Interviewer: What is the target, and where does the binder sit?

Designer: It is a pullulanase from Bacillales, possibly just one domain. The site combines a helical face, acidic at one end, with the N-terminal strand and nearby loops.

Interviewer: The target sequence is: MIKITEFTVEKINDPFGILTGDRYEYMLELDVPEDDELYTETGVSVKVIFRVEDGNRGIVKYDLMDKATSQPMDFELEDDEYAAIESFCLSNLPEEA

The starting binder, a nanobody, is: QVQLVESGGGLVQAGDSLRVSCAGSGFTSRILFLGWFRQAPGKEREFVASILATDDTKYADSVRGRFTISRDNAESMMYLQMNSLKPEDTAVYYCAATSLIVRNRELPENYEYWGQGTQVTVSS

Structure prediction before any mutation:
């Protein structure tokens, strides 16, 4: 069982209007149990690009990274893990509107 | 502390509909998975349905098409609408919640918080 222990979120600026909808960059810090295949001694972070536009909200991309080195981890989230992270991002959007 | 309270259980006839509700309070972190489980006498607690803030839903095969899970964030409520009830649906229904990222939302051991349960009895 994996716990999100800290996070940051920032709205991605698009001053030239190139992107459709709003984009947010999340950095999630995970507490992964030692018996989990995702476990690292230094910790795991997840960078998520999250899109919000009319009727279409979701993860654009994510990167699992070793917290100490910021090197990508060669893992993919399972369906329920992906759904949980997507739900977390939707629920924690900044109150700008 | 965190509390989940179910209500709306009762005795109904086969083919009837019933809606059970779950009221949540006392959460200090955001809940990632909300769900309904049920337990019949002498059996293990089994998954019924789950819903996330994204309205992502999942149903056990035995209830798909008959049961509908929903939520109301404004009132911190979760609902399970049960249609076309069968005697096999007789059980204590529990709401459950977790703030954890889990690999399988269908496993009861992955849920941190549980209600006390509400009895649903379907007579033939």
């Amino acid at each position: 069982m994996i716990k999100i222990t800290e996070f940051t979120v920032e709205k991605i600026n698009d001053p030239f209007g190139i992107l459709t909808g709003d984009r947010y960059e999340y950095m999630l810090e995970l507490d992964v149990p030692e018996d989990d295949e995702l476990y690292t001694e230094t910790g795991v972070s997840v960078k998520v690009i999250f899109r919000v536009e009319d009727g279409n909200r979701g993860i654009v991309k994510y990167d699992l990274m070793d917290k100490a080195t910021s090197q990508p981890m060669d893992f993919e989230l399972e369906d329920d893990e992906y759904a949980a992270i997507e739900s977390f991002c939707l629920s924690n959007l900044p109150e700008e509107a | 502390q965190v509390q989940l309270v179910e209500s709306g259980g009762g005795l109904v006839q086969a083919g009837d509909s019933l809606r059970v509700s779950c009221a949540g309070s006392g959460f200090t972190s955001r809940i990632l998975f909300l769900g309904w489980f049920r337990q019949a006498p002498g059996k293990e607690r089994e998954f019924v349905a789950s819903i996330l803030a994204t309205d992502d839903t999942k149903y056990a095969d035995s209830v798909r098409g008959r049961f509908t899970i929903s939520r109301d964030n404004a009132e911190s409520m979760m609902y399970l609408q049960m249609n076309s009830l069968k005697p096999e649906d007789t059980a204590v229904y529990y709401c459950a919640a977790t703030s954890l990222i889990v690999r399988n939302r269908e496993l009861p051991e992955n849920y941190e918080y549980w209600g006390q349960g509400t009895q649903v009895t379907v007579s033939s």

How are mutants judged?

Designer: Each is compared with the baseline, the best design so far. All structures and outcomes here are computed, not measured. Mutations are always in the binder.

Interviewer: Take F to W at position 33, in CDR1, where F rests against target D80 and A84.

Designer: The mutant underperforms in silico. It has no reliable docked position, so I can only infer that the larger ring fits poorly against the helix.

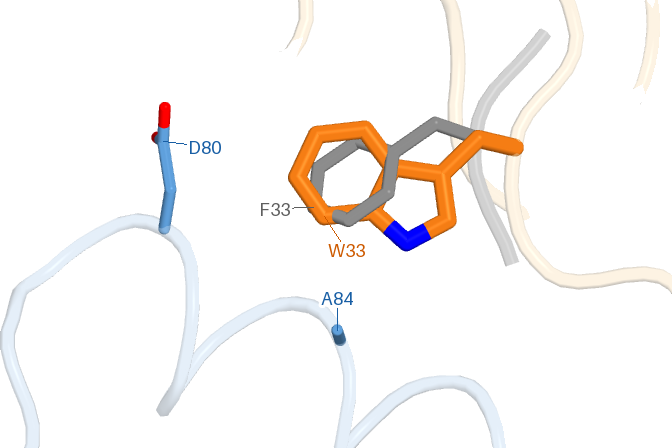
F to W at position 33, with the old side chain gray, the new one orange, and target D80 and A84 blue. Throughout, dashed lines are the polar contacts of just the one model drawn; only those that persist from model to model count as bonds in the text.

Interviewer: And A to S at position 53, in CDR2, whose backbone hydrogen-bonds to target S87?

Designer: That is predicted to bind more weakly. No convincing complex forms, perhaps because the added hydroxyl is costly to bury.

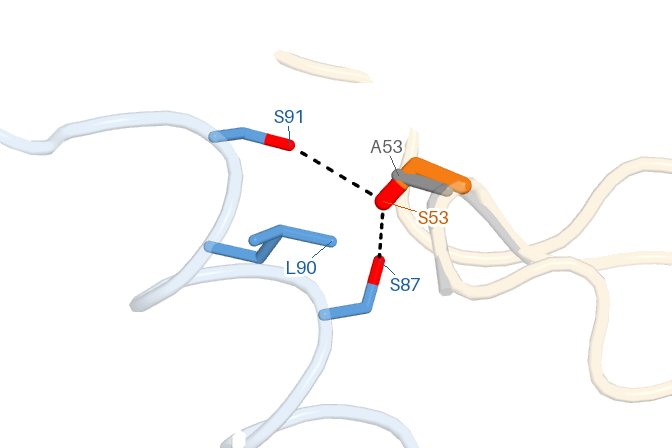
A to S at position 53, near target S87, L90 and S91.

Interviewer: What about L to W at position 32 with I to Y at position 101? Binder L32 touches target A84 and F88. In CDR3, I101 pairs backbones with target I2 and nestles among I2, I4, E81, A84 and I85.

Designer: The pair is predicted to destabilize the complex. The placement becomes uncertain, and either bulky ring could be crowding the interface.

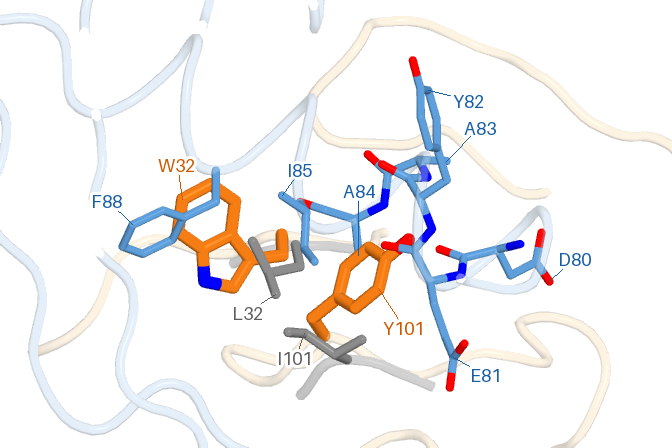
L to W at position 32 and I to Y at position 101, overlaid on the baseline pose near target A84, I85 and F88.

Interviewer: Consider F to Y at position 33, R to T at 103 and E to D at 109. Binder F33 meets target D80 and A84, R103 forms salt bridges with target D36, E37, E78 and E81, and E109 grazes target M1.

Designer: This underperforms in silico, with no dependable pose. Removing a positive charge from an acidic patch is a plausible cause, though it isn't isolated.

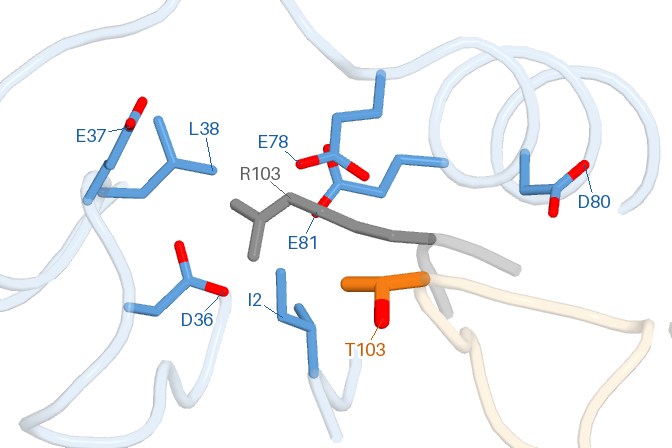
R to T at position 103, near target D36, E37, E78 and E81.

Interviewer: What of L to F at position 32, F to W at 33 and L to Y at 52? Together the originals cover target D80, A83, A84, S87 and F88.

Designer: The mutant is predicted to bind more weakly and cannot be placed reliably. The helical face may lack room for so much bulk.

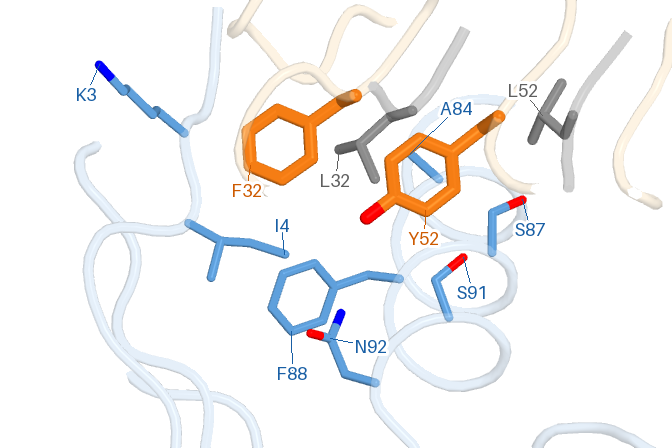
L to F at position 32 and L to Y at position 52, near target A84, S87 and F88.

Interviewer: And L to I at position 32 alone, against target A84 and F88?

Designer: It is predicted to bind far more tightly and becomes the baseline. Binder I32 keeps both partners, while S29 replaces R30 in hydrogen-bonding to target N92. Branching nearer the backbone may seat the loop better, but the contacts hardly explain so large a gain.

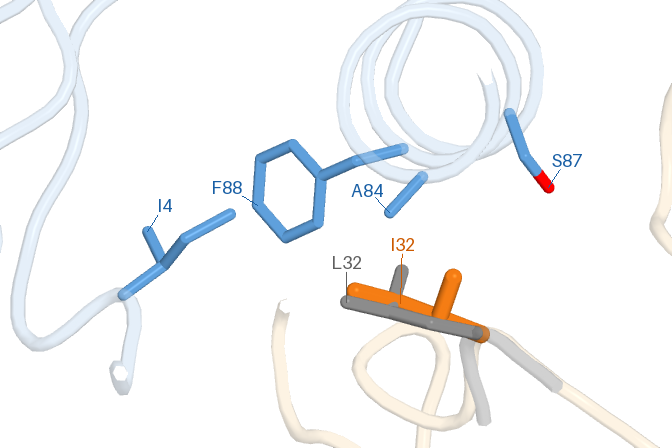
L to I at position 32, near target I4, A84, S87 and F88.

Interviewer: Take R to S at position 30, R to A at 103 and R to K at 105. Binder R30 now leans on target F7 and F88, R103 pairs with target D36 and E81, and R105 holds target D80 through a salt bridge and a backbone hydrogen bond.

Designer: That underperforms badly in silico. No trustworthy pose remains, possibly because too little positive charge faces the target's acids.

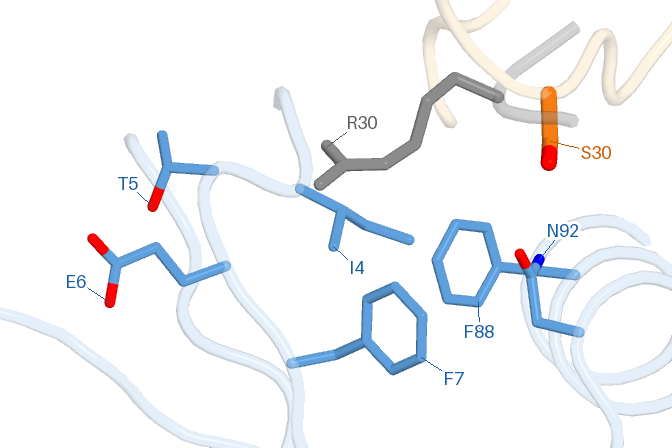
R to S at position 30, overlaid on the baseline pose near target F7 and F88.

Interviewer: How about L to I at position 52, L to V at 100 and N to R at 110? Binder L52 touches target A83 and S87, L100 target M1 and K3, and N110 target M1.

Designer: They are predicted to destabilize the complex greatly, leaving its geometry unresolved. Reshaped side chains may pack poorly, or the arginine may crowd the target's N-terminus.

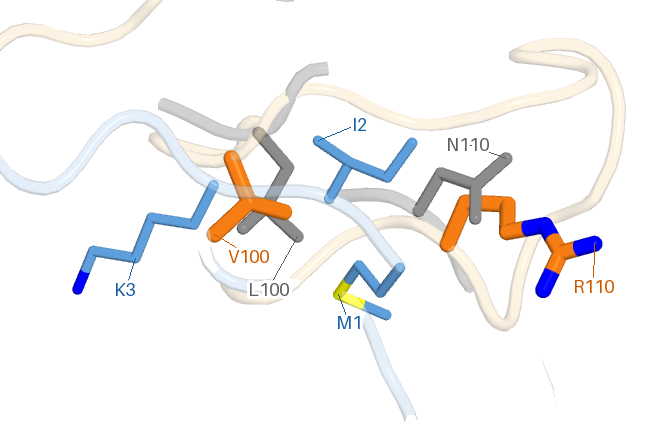
L to V at position 100 and N to R at position 110, near target M1, I2 and K3.

Interviewer: And V to I at position 102 with R to K at 103? Binder V102 shares a backbone hydrogen bond with target E81, while R103 bridges to target D36 and E81 and rests on E78.

Designer: This outperforms in silico, and both mutations carry forward. Binder I102 keeps that bond and reaches target M1, K103 retains both salt bridges while leaving target E78, and L100 picks up target I2. The extra nonpolar packing may help, though neither mutation can take sole credit.

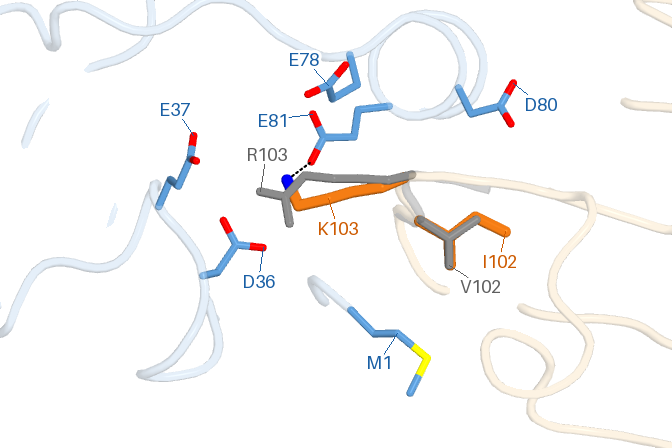
V to I at position 102 and R to K at position 103, near target M1, D36 and E81.

Interviewer: Consider I to Y at position 32, against target A84 and F88, with R to K at 105, which holds target D80.

Designer: The mutant is predicted to bind much more weakly. It has no credible pose. Tyrosine may be too large, or lysine may not reproduce arginine's hold.

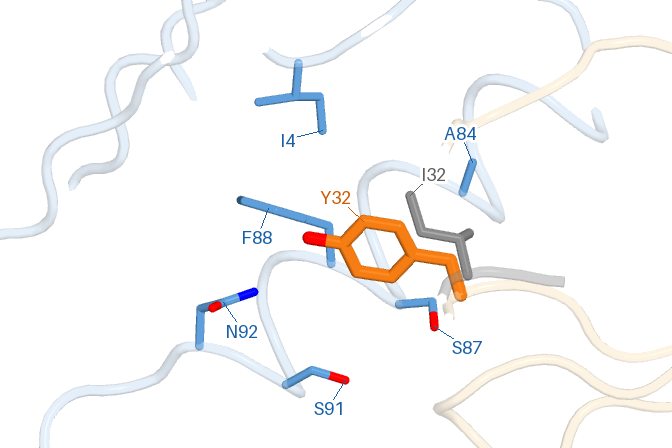
I to Y at position 32, overlaid on the baseline pose near target A84 and F88.

Interviewer: What about L to T at position 34, N to D at 104 and N to G at 110? Binder L34 has no lasting target contact, N104 brushes target D80, and N110 lies against target M1.

Designer: The trio is predicted to stabilize the complex and becomes the baseline. Binder T34 still has no steady partner, D104 sits near the like-charged target D80, and G110 only skims target M1. Binder S29 regains a hydrogen bond to target N92 that the previous baseline had dropped, but L100 loses target I2 and I102 loses its backbone bond. These contacts don't explain the gain.

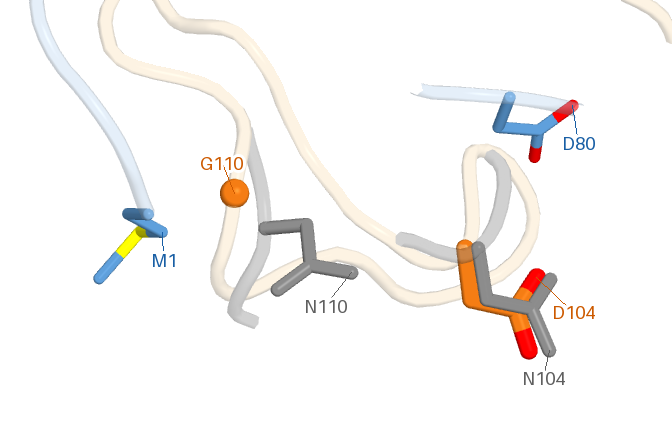
N to D at position 104 and N to G at position 110, near target M1 and D80.

Interviewer: Take I to V at position 32 and L to V at 100, which touch target A84 and F88, and target M1 and K3, respectively.

Designer: That underperforms in silico. Both valines keep those partners, and binder E112 gains a salt bridge to target K3. The shorter side chains probably fill the space less well.

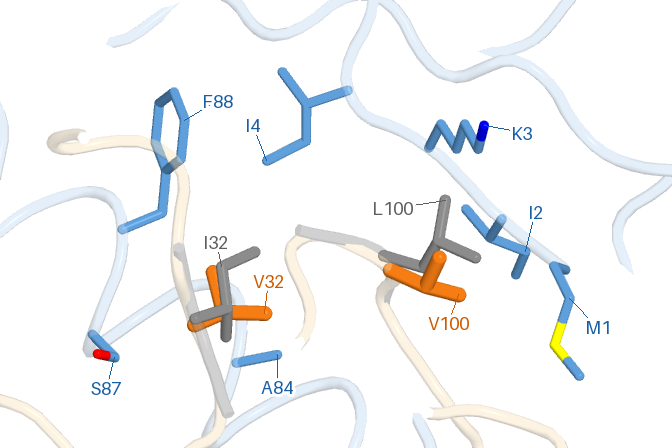
I to V at position 32 and L to V at position 100, near target M1, K3, A84 and F88.

Interviewer: And R to I at position 30 with I to K at 102? Binder R30 now hydrogen-bonds to the backbone of target I4 and rests on F88, while I102 lightly touches target M1, D80 and E81.

Designer: This is predicted to bind far more weakly. Binder I30 keeps target F88 but loses the hydrogen bond, S29 loses one to target N92, and K102 stays peripheral. The missing polar links may be responsible.

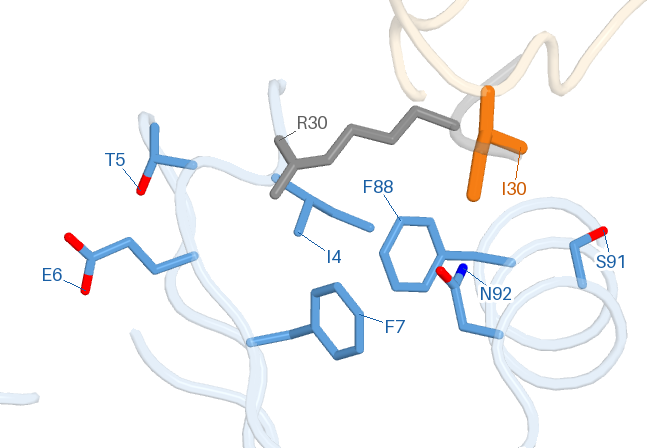
R to I at position 30, near target I4, F88 and N92.

Interviewer: What of S to V at position 29 and K to P at 103? Binder S29 hydrogen-bonds to target N92, and K103 pairs with target D36 and E81.

Designer: They are predicted to destabilize the complex. Binder V29 makes no persistent contact, and P103 touches target E81 without the salt bridges. Either loss could matter.

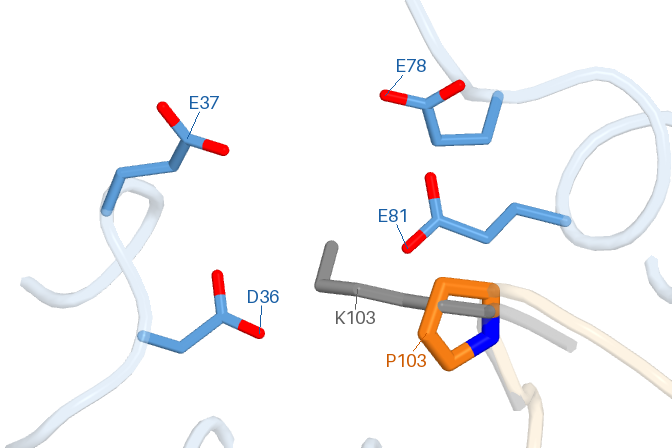
K to P at position 103, near target D36 and E81.

Interviewer: How about S to D at position 29, the partner of target N92, with T to Q at 54, which sits on target E86, S87 and L90?

Designer: The mutant underperforms in silico. Binder D29 merely grazes target K3, and Q54 keeps only target L90. Those losses seem to outweigh a new contact between binder R30 and target S91.

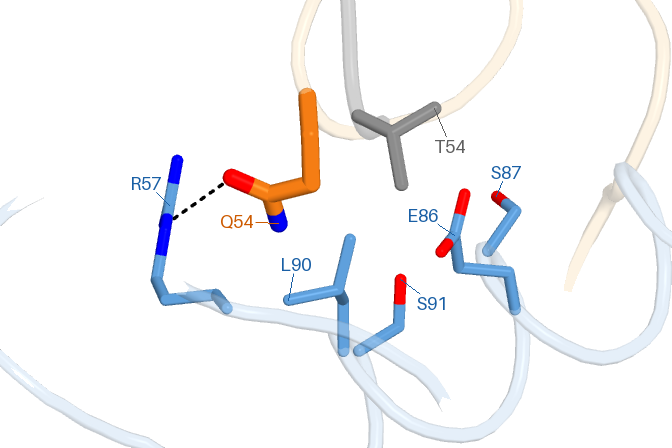
T to Q at position 54, near target E86, S87 and L90.

Interviewer: Consider L to I at position 100, K to R at 103 and G to T at 110. Binder L100 meets target M1 and K3, K103 bridges to target D36 and E81, and G110 skims target M1.

Designer: That is predicted to bind much more weakly, without a reliable pose. Arginine made those salt bridges in earlier baselines, so I suspect the branched residues beside target M1, though nothing isolates them.

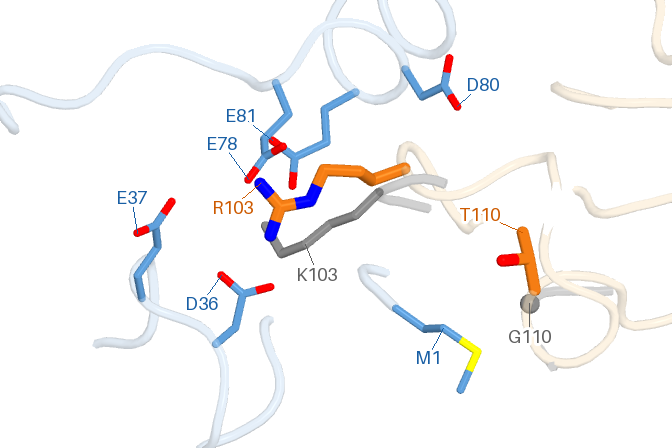
K to R at position 103 and G to T at position 110, overlaid on the baseline pose near target M1, D36 and E81.

Interviewer: Which design comes out best?

Designer: The one combining L to I at position 32, L to T at 34, V to I at 102, R to K at 103, N to D at 104 and N to G at 110. It is predicted to bind far more tightly than the start, with a confidently modelled interface.

Its sequence is: QVQLVESGGGLVQAGDSLRVSCAGSGFTSRIIFTGWFRQAPGKEREFVASILATDDTKYADSVRGRFTISRDNAESMMYLQMNSLKPEDTAVYYCAATSLIIKDRELPEGYEYWGQGTQVTVSS

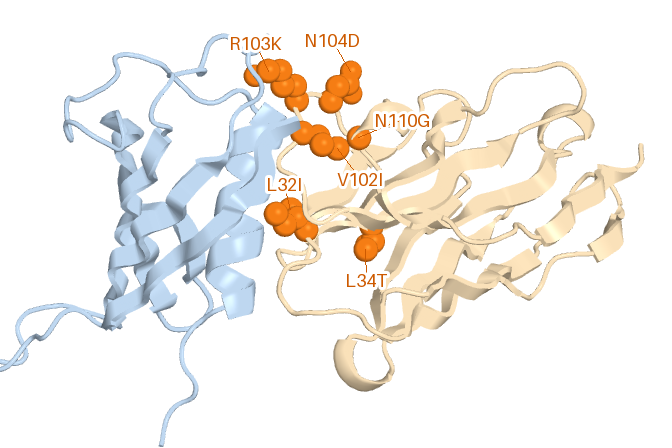
The final complex, with the target pale blue, the binder pale orange and the mutated side chains as orange spheres.

Interviewer: So what does this target want from a binder?

Designer: The predictions favor closely fitted nonpolar packing on the helix. Single mutations support I over L at binder position 32, F over W at 33 and A over S at 53. Binder L52 and T54 extend that surface, while L100 and I101 hold the target's N-terminal strand.

Less directly, combined mutations favor hydrogen-bonding side chains at binder S29 and R30, and positive charges at K103 and R105 facing target D36, E81 and D80. The predictions argue against aromatics at 32, 52 or 101, swapping L100 for V or I, and removing the charge at 103, although each of those appears only alongside other mutations.